Designing a minibinder against a Paenibacillus DNA-packaging protein

The target is a DNA-packaging protein from Paenibacillus, or possibly one domain of it. Its binding site combines helices and loops, with hydrophobic side chains set among several acidic ones.

Target sequence: MPLEDEVLDLIKQRMGLQEPVLDGLIKSYMDEIRQRILNYTRQQVVPTGLKYTWMNMTLDLLKVREYNRPEVAALLGAEAVEVKIGDTSVKLGASPSFTADVIVTGYAADLRRYRRMGWQG

Starting binder sequence: QDNEEAIELVREYLSEEEFEKFIKAWRREARKRRMSRPGRLVALLLFFKKFQEQKKKKEKKKQ

Predicted structure:
Amino acid sequence: MPLEDEVLDLIKQRMGLQEPVLDGLIKSYMDEIRQRILNYTRQQVVPTGLKYTWMNMTLDLLKVREYNRPEVAALLGAEAVEVKIGDTSVKLGASPSFTADVIVTGYAADLRRYRRMGWQG
Amino acid sequence: QDNEEAIELVREYLSEEEFEKFIKAWRREARKRRMSRPGRLVALLLFFKKFQEQKKKKEKKKQ
């Protein structure tokens, strides 16, 4: 079974999903994380040893971007935050990549073990 | 260690005054919690997102 299919199955298991309703959304976030893993490790495919890292990084991204969905809200435990801000107006300035880039910093120890040395370009 | 890299990225998206308000509020919220490093990172990101969303609501309320 391809590693991508294994990671999708694991994510759905954690979310309690059996139907394919969110498969497209989950795969899209998995691809965002895959790009970061590949860039960090300088690999051409995600190493098998990073299966659960890929899963966890994707779940983190889902938590931040899709927390309004019931299936994702159920995953939030200690991460749930309450911010009393009924009087604040914003223009969101963070780049689309910001959240995924920040998540990478939390998994650097895992990713570093698979980083290629002497890599050209 | 406590999300210092992530906080520096947040600083790039806020004015100095906004960052001072953000970091004070985040430190109060973070003090209430004991969680793993990845969990704390998600909490920081959710807090930042909600901080920005509330700034947006405040602008509309004044109209």

The 63-residue binder has three helices. Helix 3 supplies most of the starting interface, while helix 1 rests on target F98, V102 and T105 and helix 2 reaches target A78 and V81. All structures and binding outcomes described here are computed predictions, not measurements. Each mutant is built from, and compared with, the best design so far, called the current lead.

The first mutant is F47M, replacing a helix 3 phenylalanine that lies against target V81 and V83. Predicted binding is improved, and this becomes the current lead. Methionine only grazes target V81, but binder R33 and L45 gain packing against target A78 and I103, respectively. Removing the large ring may let other residues settle.

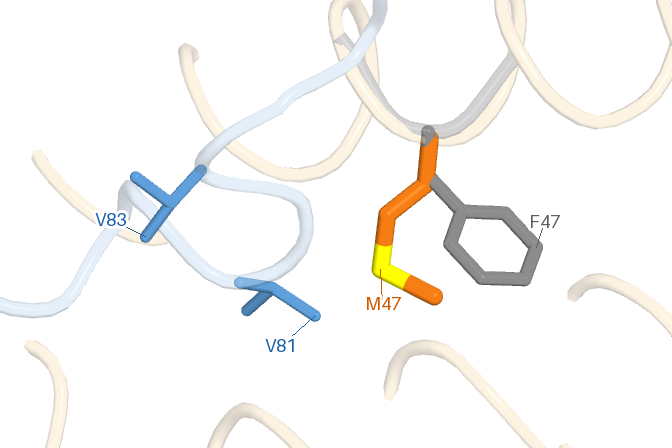
F47M beside target V81 and V83, with the old side chain gray, the new one orange and target residues blue. Dashes in these pictures mark polar contacts in a single prediction; the text goes by what most predictions agree on, which may be fewer bonds.

G39D+L41W alters helix 3, where G39 brushes target E79 and L41 lightly touches target D60, V102, I103, G106 and Y107. The modelled interaction gets much weaker. Tryptophan meets target V102 and G106, while binder E5 and L9 lose contacts, and aspartate sits near the like-charged target E79. Crowding, repulsion or both could be responsible.

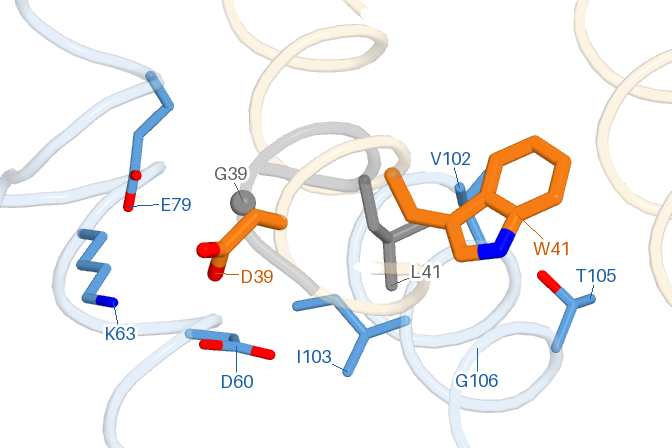
G39D+L41W near target E79, V102 and G106.

In R33L+K49Q, the original helix 2 arginine rests on target A78 and V81, and the helix 3 lysine hydrogen-bonds to the backbone of target V64. This mutant is expected to be a much weaker binder. L33 barely reaches target A80, and Q49 lies against target L92. Either set of lost contacts might contribute.

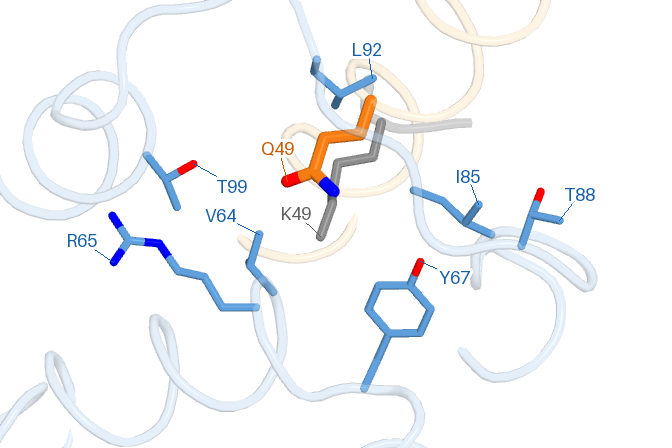
K49Q near target V64, Y67 and L92.

D2N changes a loop residue with no steady target contact. Predicted binding is sharply reduced. Asparagine makes no lasting contact either, so although a negative charge is removed, the contacts do not explain the result.

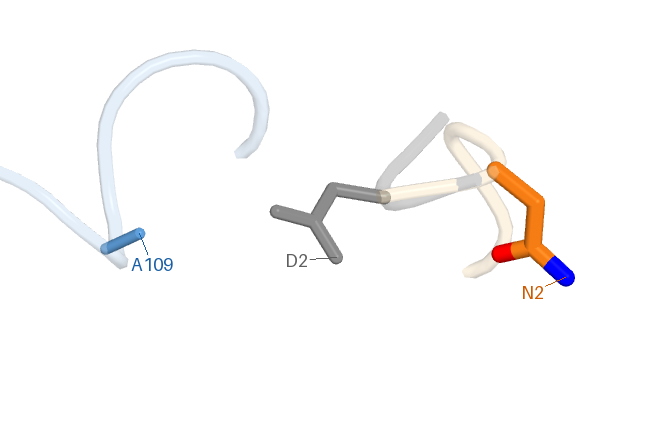
D2N with target A109.

L41W+E53I pairs the replacement of L41, loosely placed near target V102 and G106, with that of a helix 3 glutamate skimming target T88 and V90. The predicted effect is strongly negative. Both new side chains pack more closely against those residues, but binder E5 loses target T105. That loss occurs in both L41W mutants, suggesting that tryptophan disturbs helix 1, though neither isolates it.

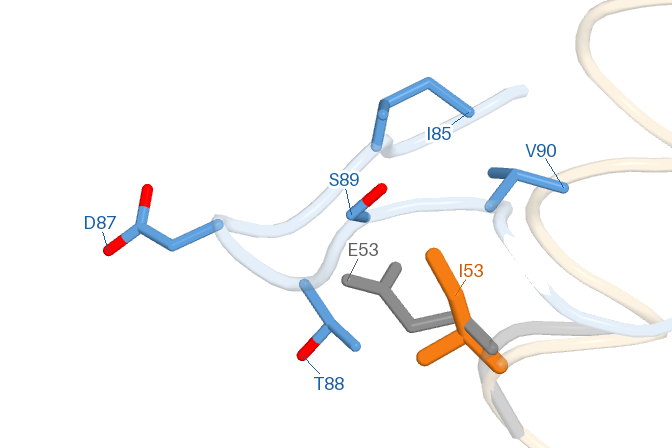
E53I near target T88 and V90.

L46K+Q52I also lies in helix 3, where L46 contacts target V64 and Y67 and Q52 has no regular partner. The pair is predicted to weaken binding greatly. No reliable bound arrangement emerges, so the new contacts are unknown. Placing a charge in a hydrophobic contact is one plausible cause.

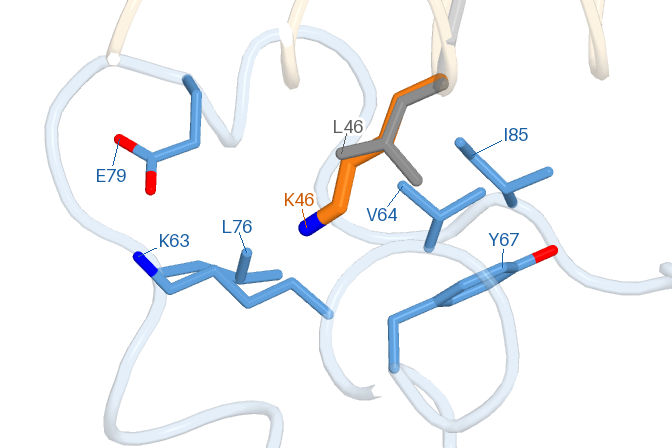
L46K, overlaid on the earlier design's pose, near target V64 and Y67.

L9M+E29D changes a helix 1 leucine touching target V102 and a helix 2 glutamate touching target V81. The modelled interaction gets stronger, and both mutations join the current lead. M9 spans target F98, D101 and V102, whereas D29 has no steady contact. Flexible methionine may fit this surface better, although the two effects cannot be separated.

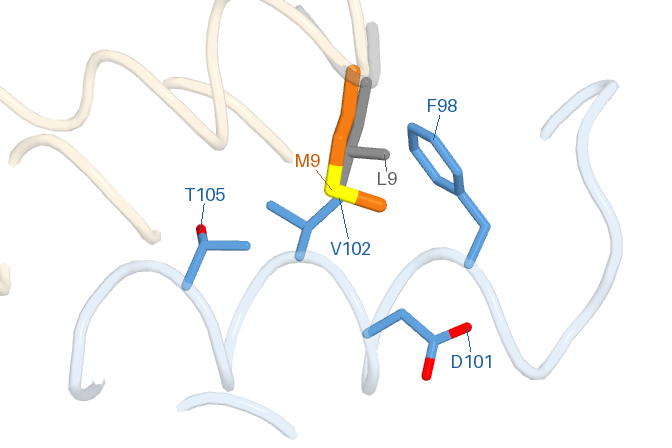
L9M near target F98, D101 and V102.

M47H+K56A replaces the methionine lying against target V81 and a helix 3 lysine without a stable partner. This mutant is expected to be a stronger binder and becomes the current lead. H47 contacts target V83, A56 remains free, and binder D29 and R33 now reach target E82. A better seating of helix 2 may outweigh the proximity of two acids, but neither mutation can be credited alone.

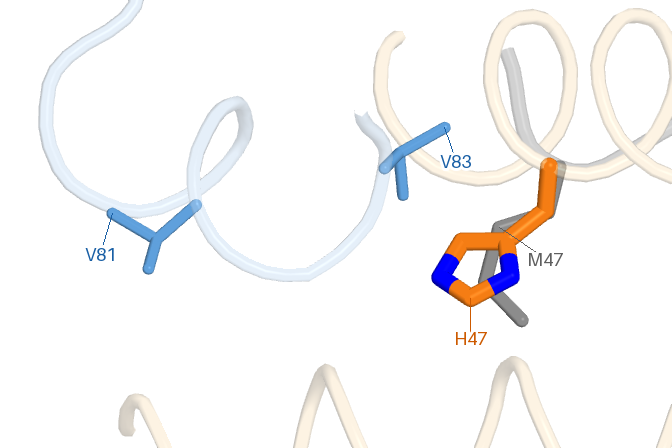
M47H beside target V81 and V83.

D29E+H47F restores two starting residues at positions now touching target E82 and V83, respectively. Predicted binding is greatly reduced. E29 has no steady partner, F47 only skims target V81, and binder R33 loses target A78. Together with the first mutant, this suggests that phenylalanine suits position 47 poorly.

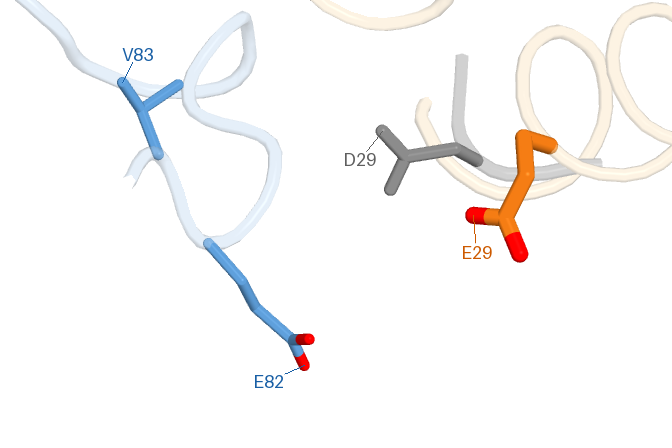
D29E near target E82 and V83.

In L45I+K49Q, the helix 3 leucine sits against target V64, V102 and I103, while the lysine bonds to the target V64 backbone and touches target Y67 and L92. The predicted effect is negative. I45 keeps its partners and adds target T99, and Q49 keeps the hydrogen bond but loses target Y67. Binder V10 also loses target F98, so the beta-branched isoleucine may shift the packing, though either mutation could be responsible.

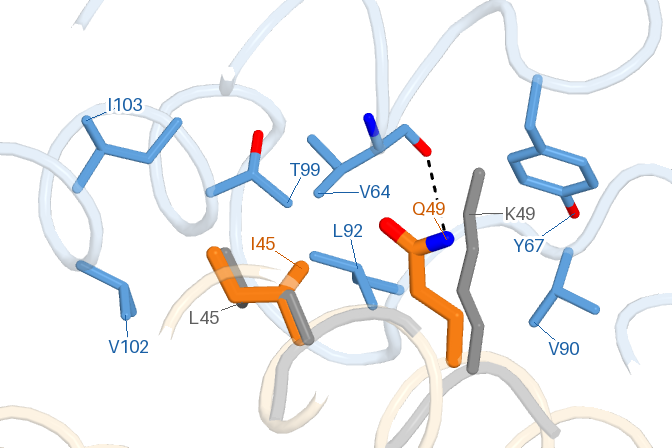
L45I+K49Q among target V64, Y67, L92, T99 and V102.

H47M+E53A changes residues that rest on target V83 and V90, respectively. Predicted binding is essentially unchanged, and the current lead stays. M47 touches target E82, A53 still reaches target V90, and binder R33 loses its salt bridge to target E82. Neither that bridge nor the charge at position 53 appears essential here.

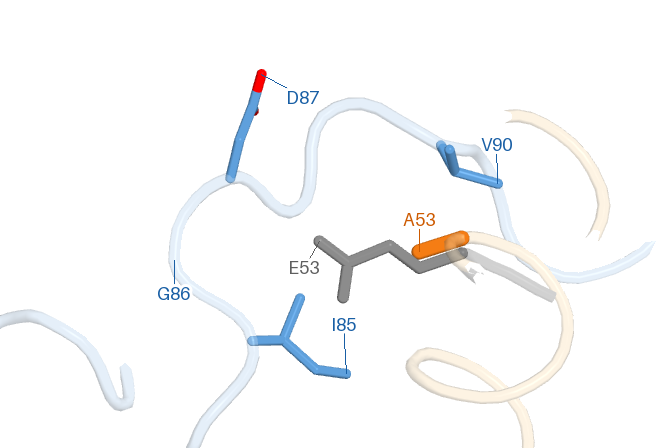
E53A near target I85 and V90.

Y13K replaces a helix 1 tyrosine lying across target G93, A94 and F98. The modelled interaction stays about the same, and the mutation is not kept. Lysine retains only target F98, suggesting that its hydrocarbon stem can stand in for the ring.

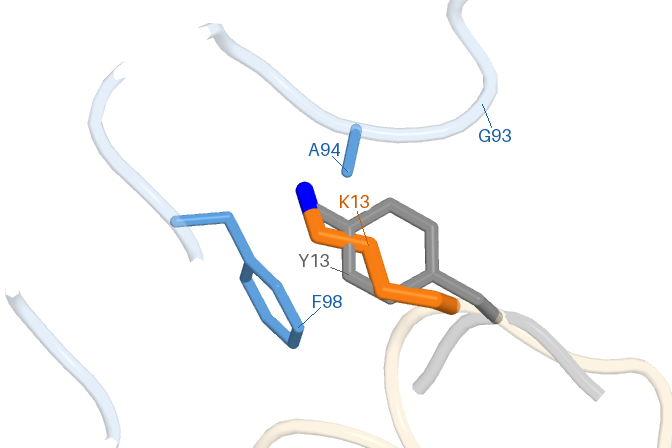
Y13K near target G93, A94 and F98.

N3Y+Y13R changes the same tyrosine along with a loop asparagine that grazes target G106. This mutant is expected to be a far weaker binder. R13 keeps target F98, Y3 has no steady contact, and binder E5 and R33 lose packing. Since lysine is tolerated at position 13, N3Y is the likelier cause, although arginine may behave differently.

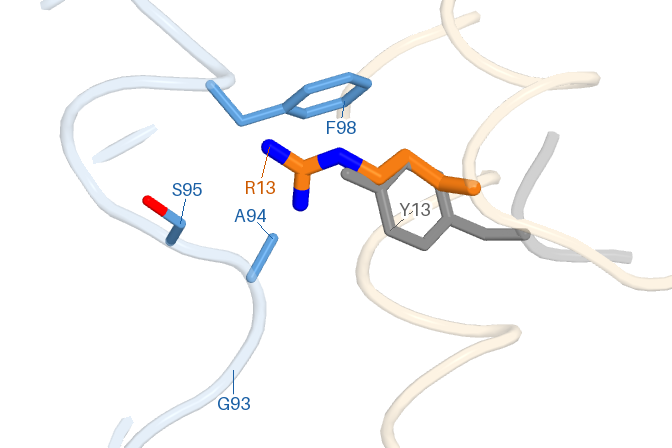
Y13R near target A94, S95 and F98.

In V10I+R33K, the helix 1 valine touches target F98, and the arginine lies along target A78, V81 and E82, forming a salt bridge with the last. Predicted binding is reduced. I10 keeps its partner, but K33 retains only target V81, and binder D29 and K50 lose contacts with target E82. Lysine may lack the reach of arginine's broad tip, though V10I could also contribute.

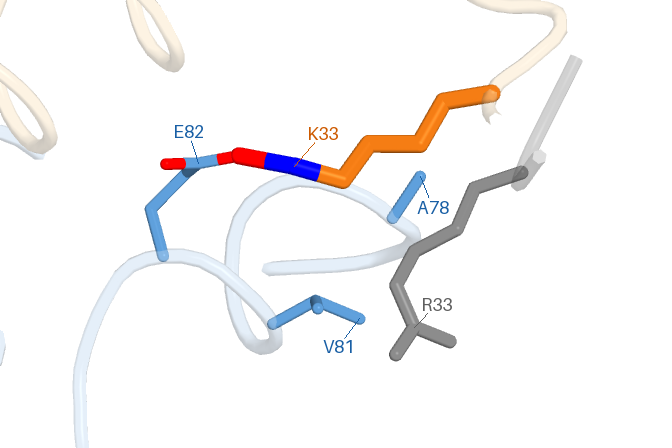
R33K beside target A78, V81 and E82.

D29A+K49I removes the acid beside target E82 and the lysine contacting target V64, Y67 and L92. The predicted effect is roughly neutral, leaving the current lead in place. A29 still touches target E82, while I49 keeps only target L92. Either the lysine's backbone hydrogen bond is dispensable, or relief of repulsion offsets its loss.

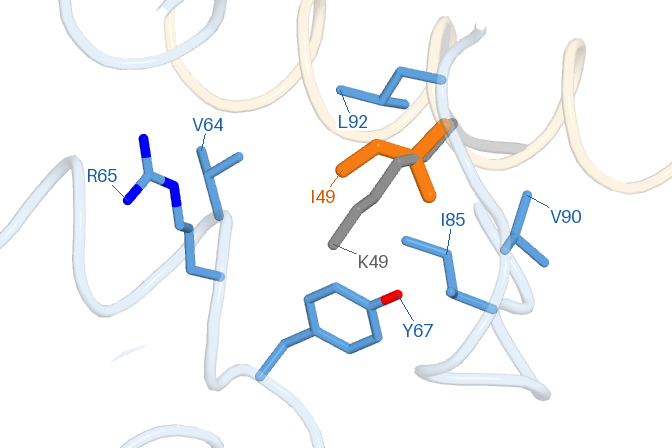
K49I near target V64, Y67 and L92.

A6L+E53K enlarges a helix 1 alanine that just reaches target V102 and T105, and reverses the charge beside target V90. The modelled interaction gets far weaker. The binder cannot be placed with confidence, so contacts offer no explanation. Leucine might crowd helix 1, but the charge reversal may also matter.

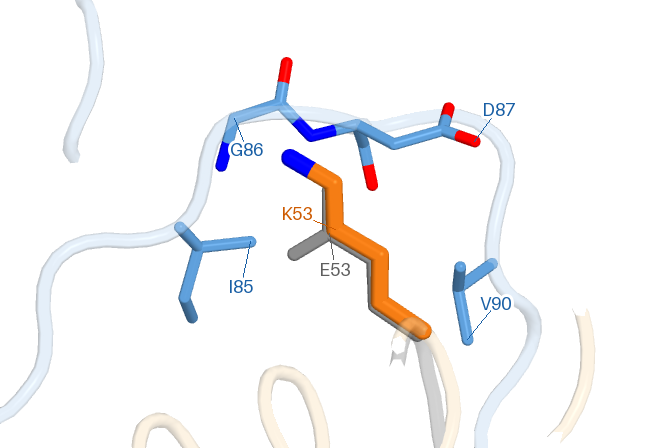
E53K, overlaid on the earlier design's pose, near target D87 and V90.

K50N shortens a helix 3 residue that touches target V83 and hydrogen-bonds to the backbone of target E82. Predicted binding is about unchanged, and the mutation is not carried forward. Asparagine keeps the packing without the bond, which suggests that the bond adds little.

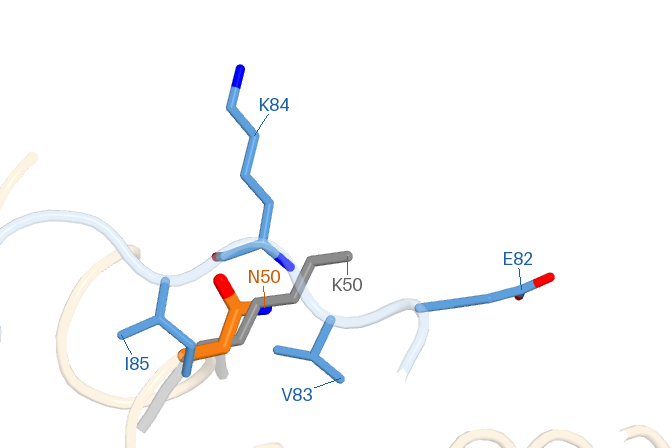
K50N beside target E82 and V83.

E5R+E53S replaces two glutamates, one in helix 1 against target T105 and the other against target V90. The pair is predicted to weaken binding substantially. R5 keeps its partner, S53 only brushes target V90, and binder D29 and R33 lose packing on target E82. Since alanine is tolerated at position 53 in another pairing, E5R is a reasonable suspect, but serine's looser contact may contribute.

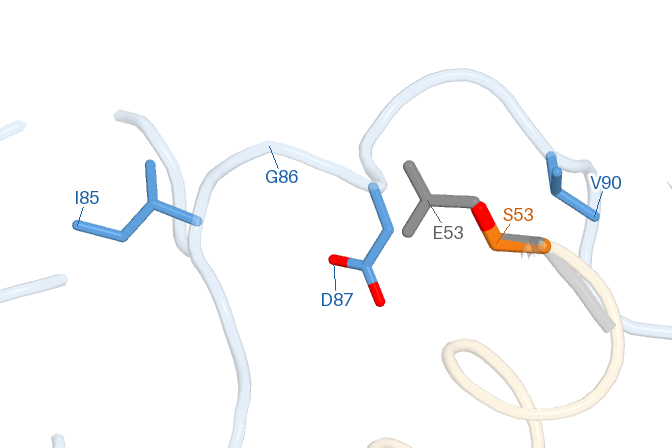
E53S near target D87 and V90.

The best design overall is the lead established by M47H+K56A. It differs from the start by L9M+E29D+F47H+K56A, has a confidently modelled interface, and is expected to be a much stronger binder.

Final binder sequence: QDNEEAIEMVREYLSEEEFEKFIKAWRRDARKRRMSRPGRLVALLLHFKKFQEQKAKKEKKKQ

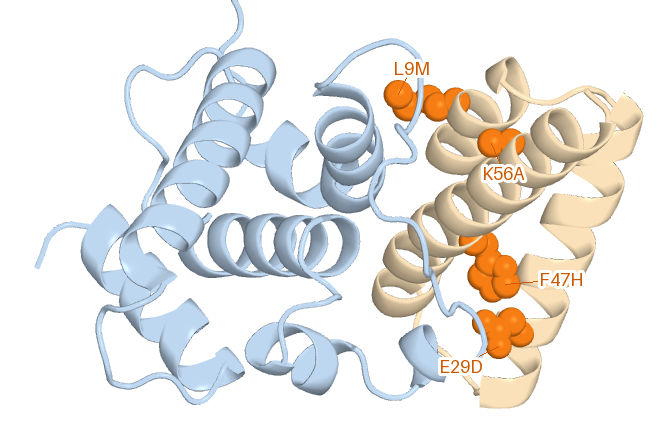
The final complex, with the target pale blue, the binder pale orange and side chains that differ from the start as orange spheres.

For this target, the predictions favor a hydrophobic face on helix 3, with binder L45 against target V64, V102 and I103, L46 against target Y67 and V83, and F48 against target L92 and F98. At binder position 47, histidine or methionine is preferred to phenylalanine. On either side, the favored design places a flexible methionine at position 9 against target F98 and V102, and a long arginine at position 33 along target A78, V81 and E82. Binder positions 13 and 50 accept other polar residues that preserve some packing.

The predictions argue against extra bulk at binder positions 6 and 41, a charge at 46, an acid at 39 beside target E79, and a shorter side chain at 33. They also favor leaving binder D2, N3 and E5 alone. Except for D2N, these cautions rest on paired mutations, so each remains an inference.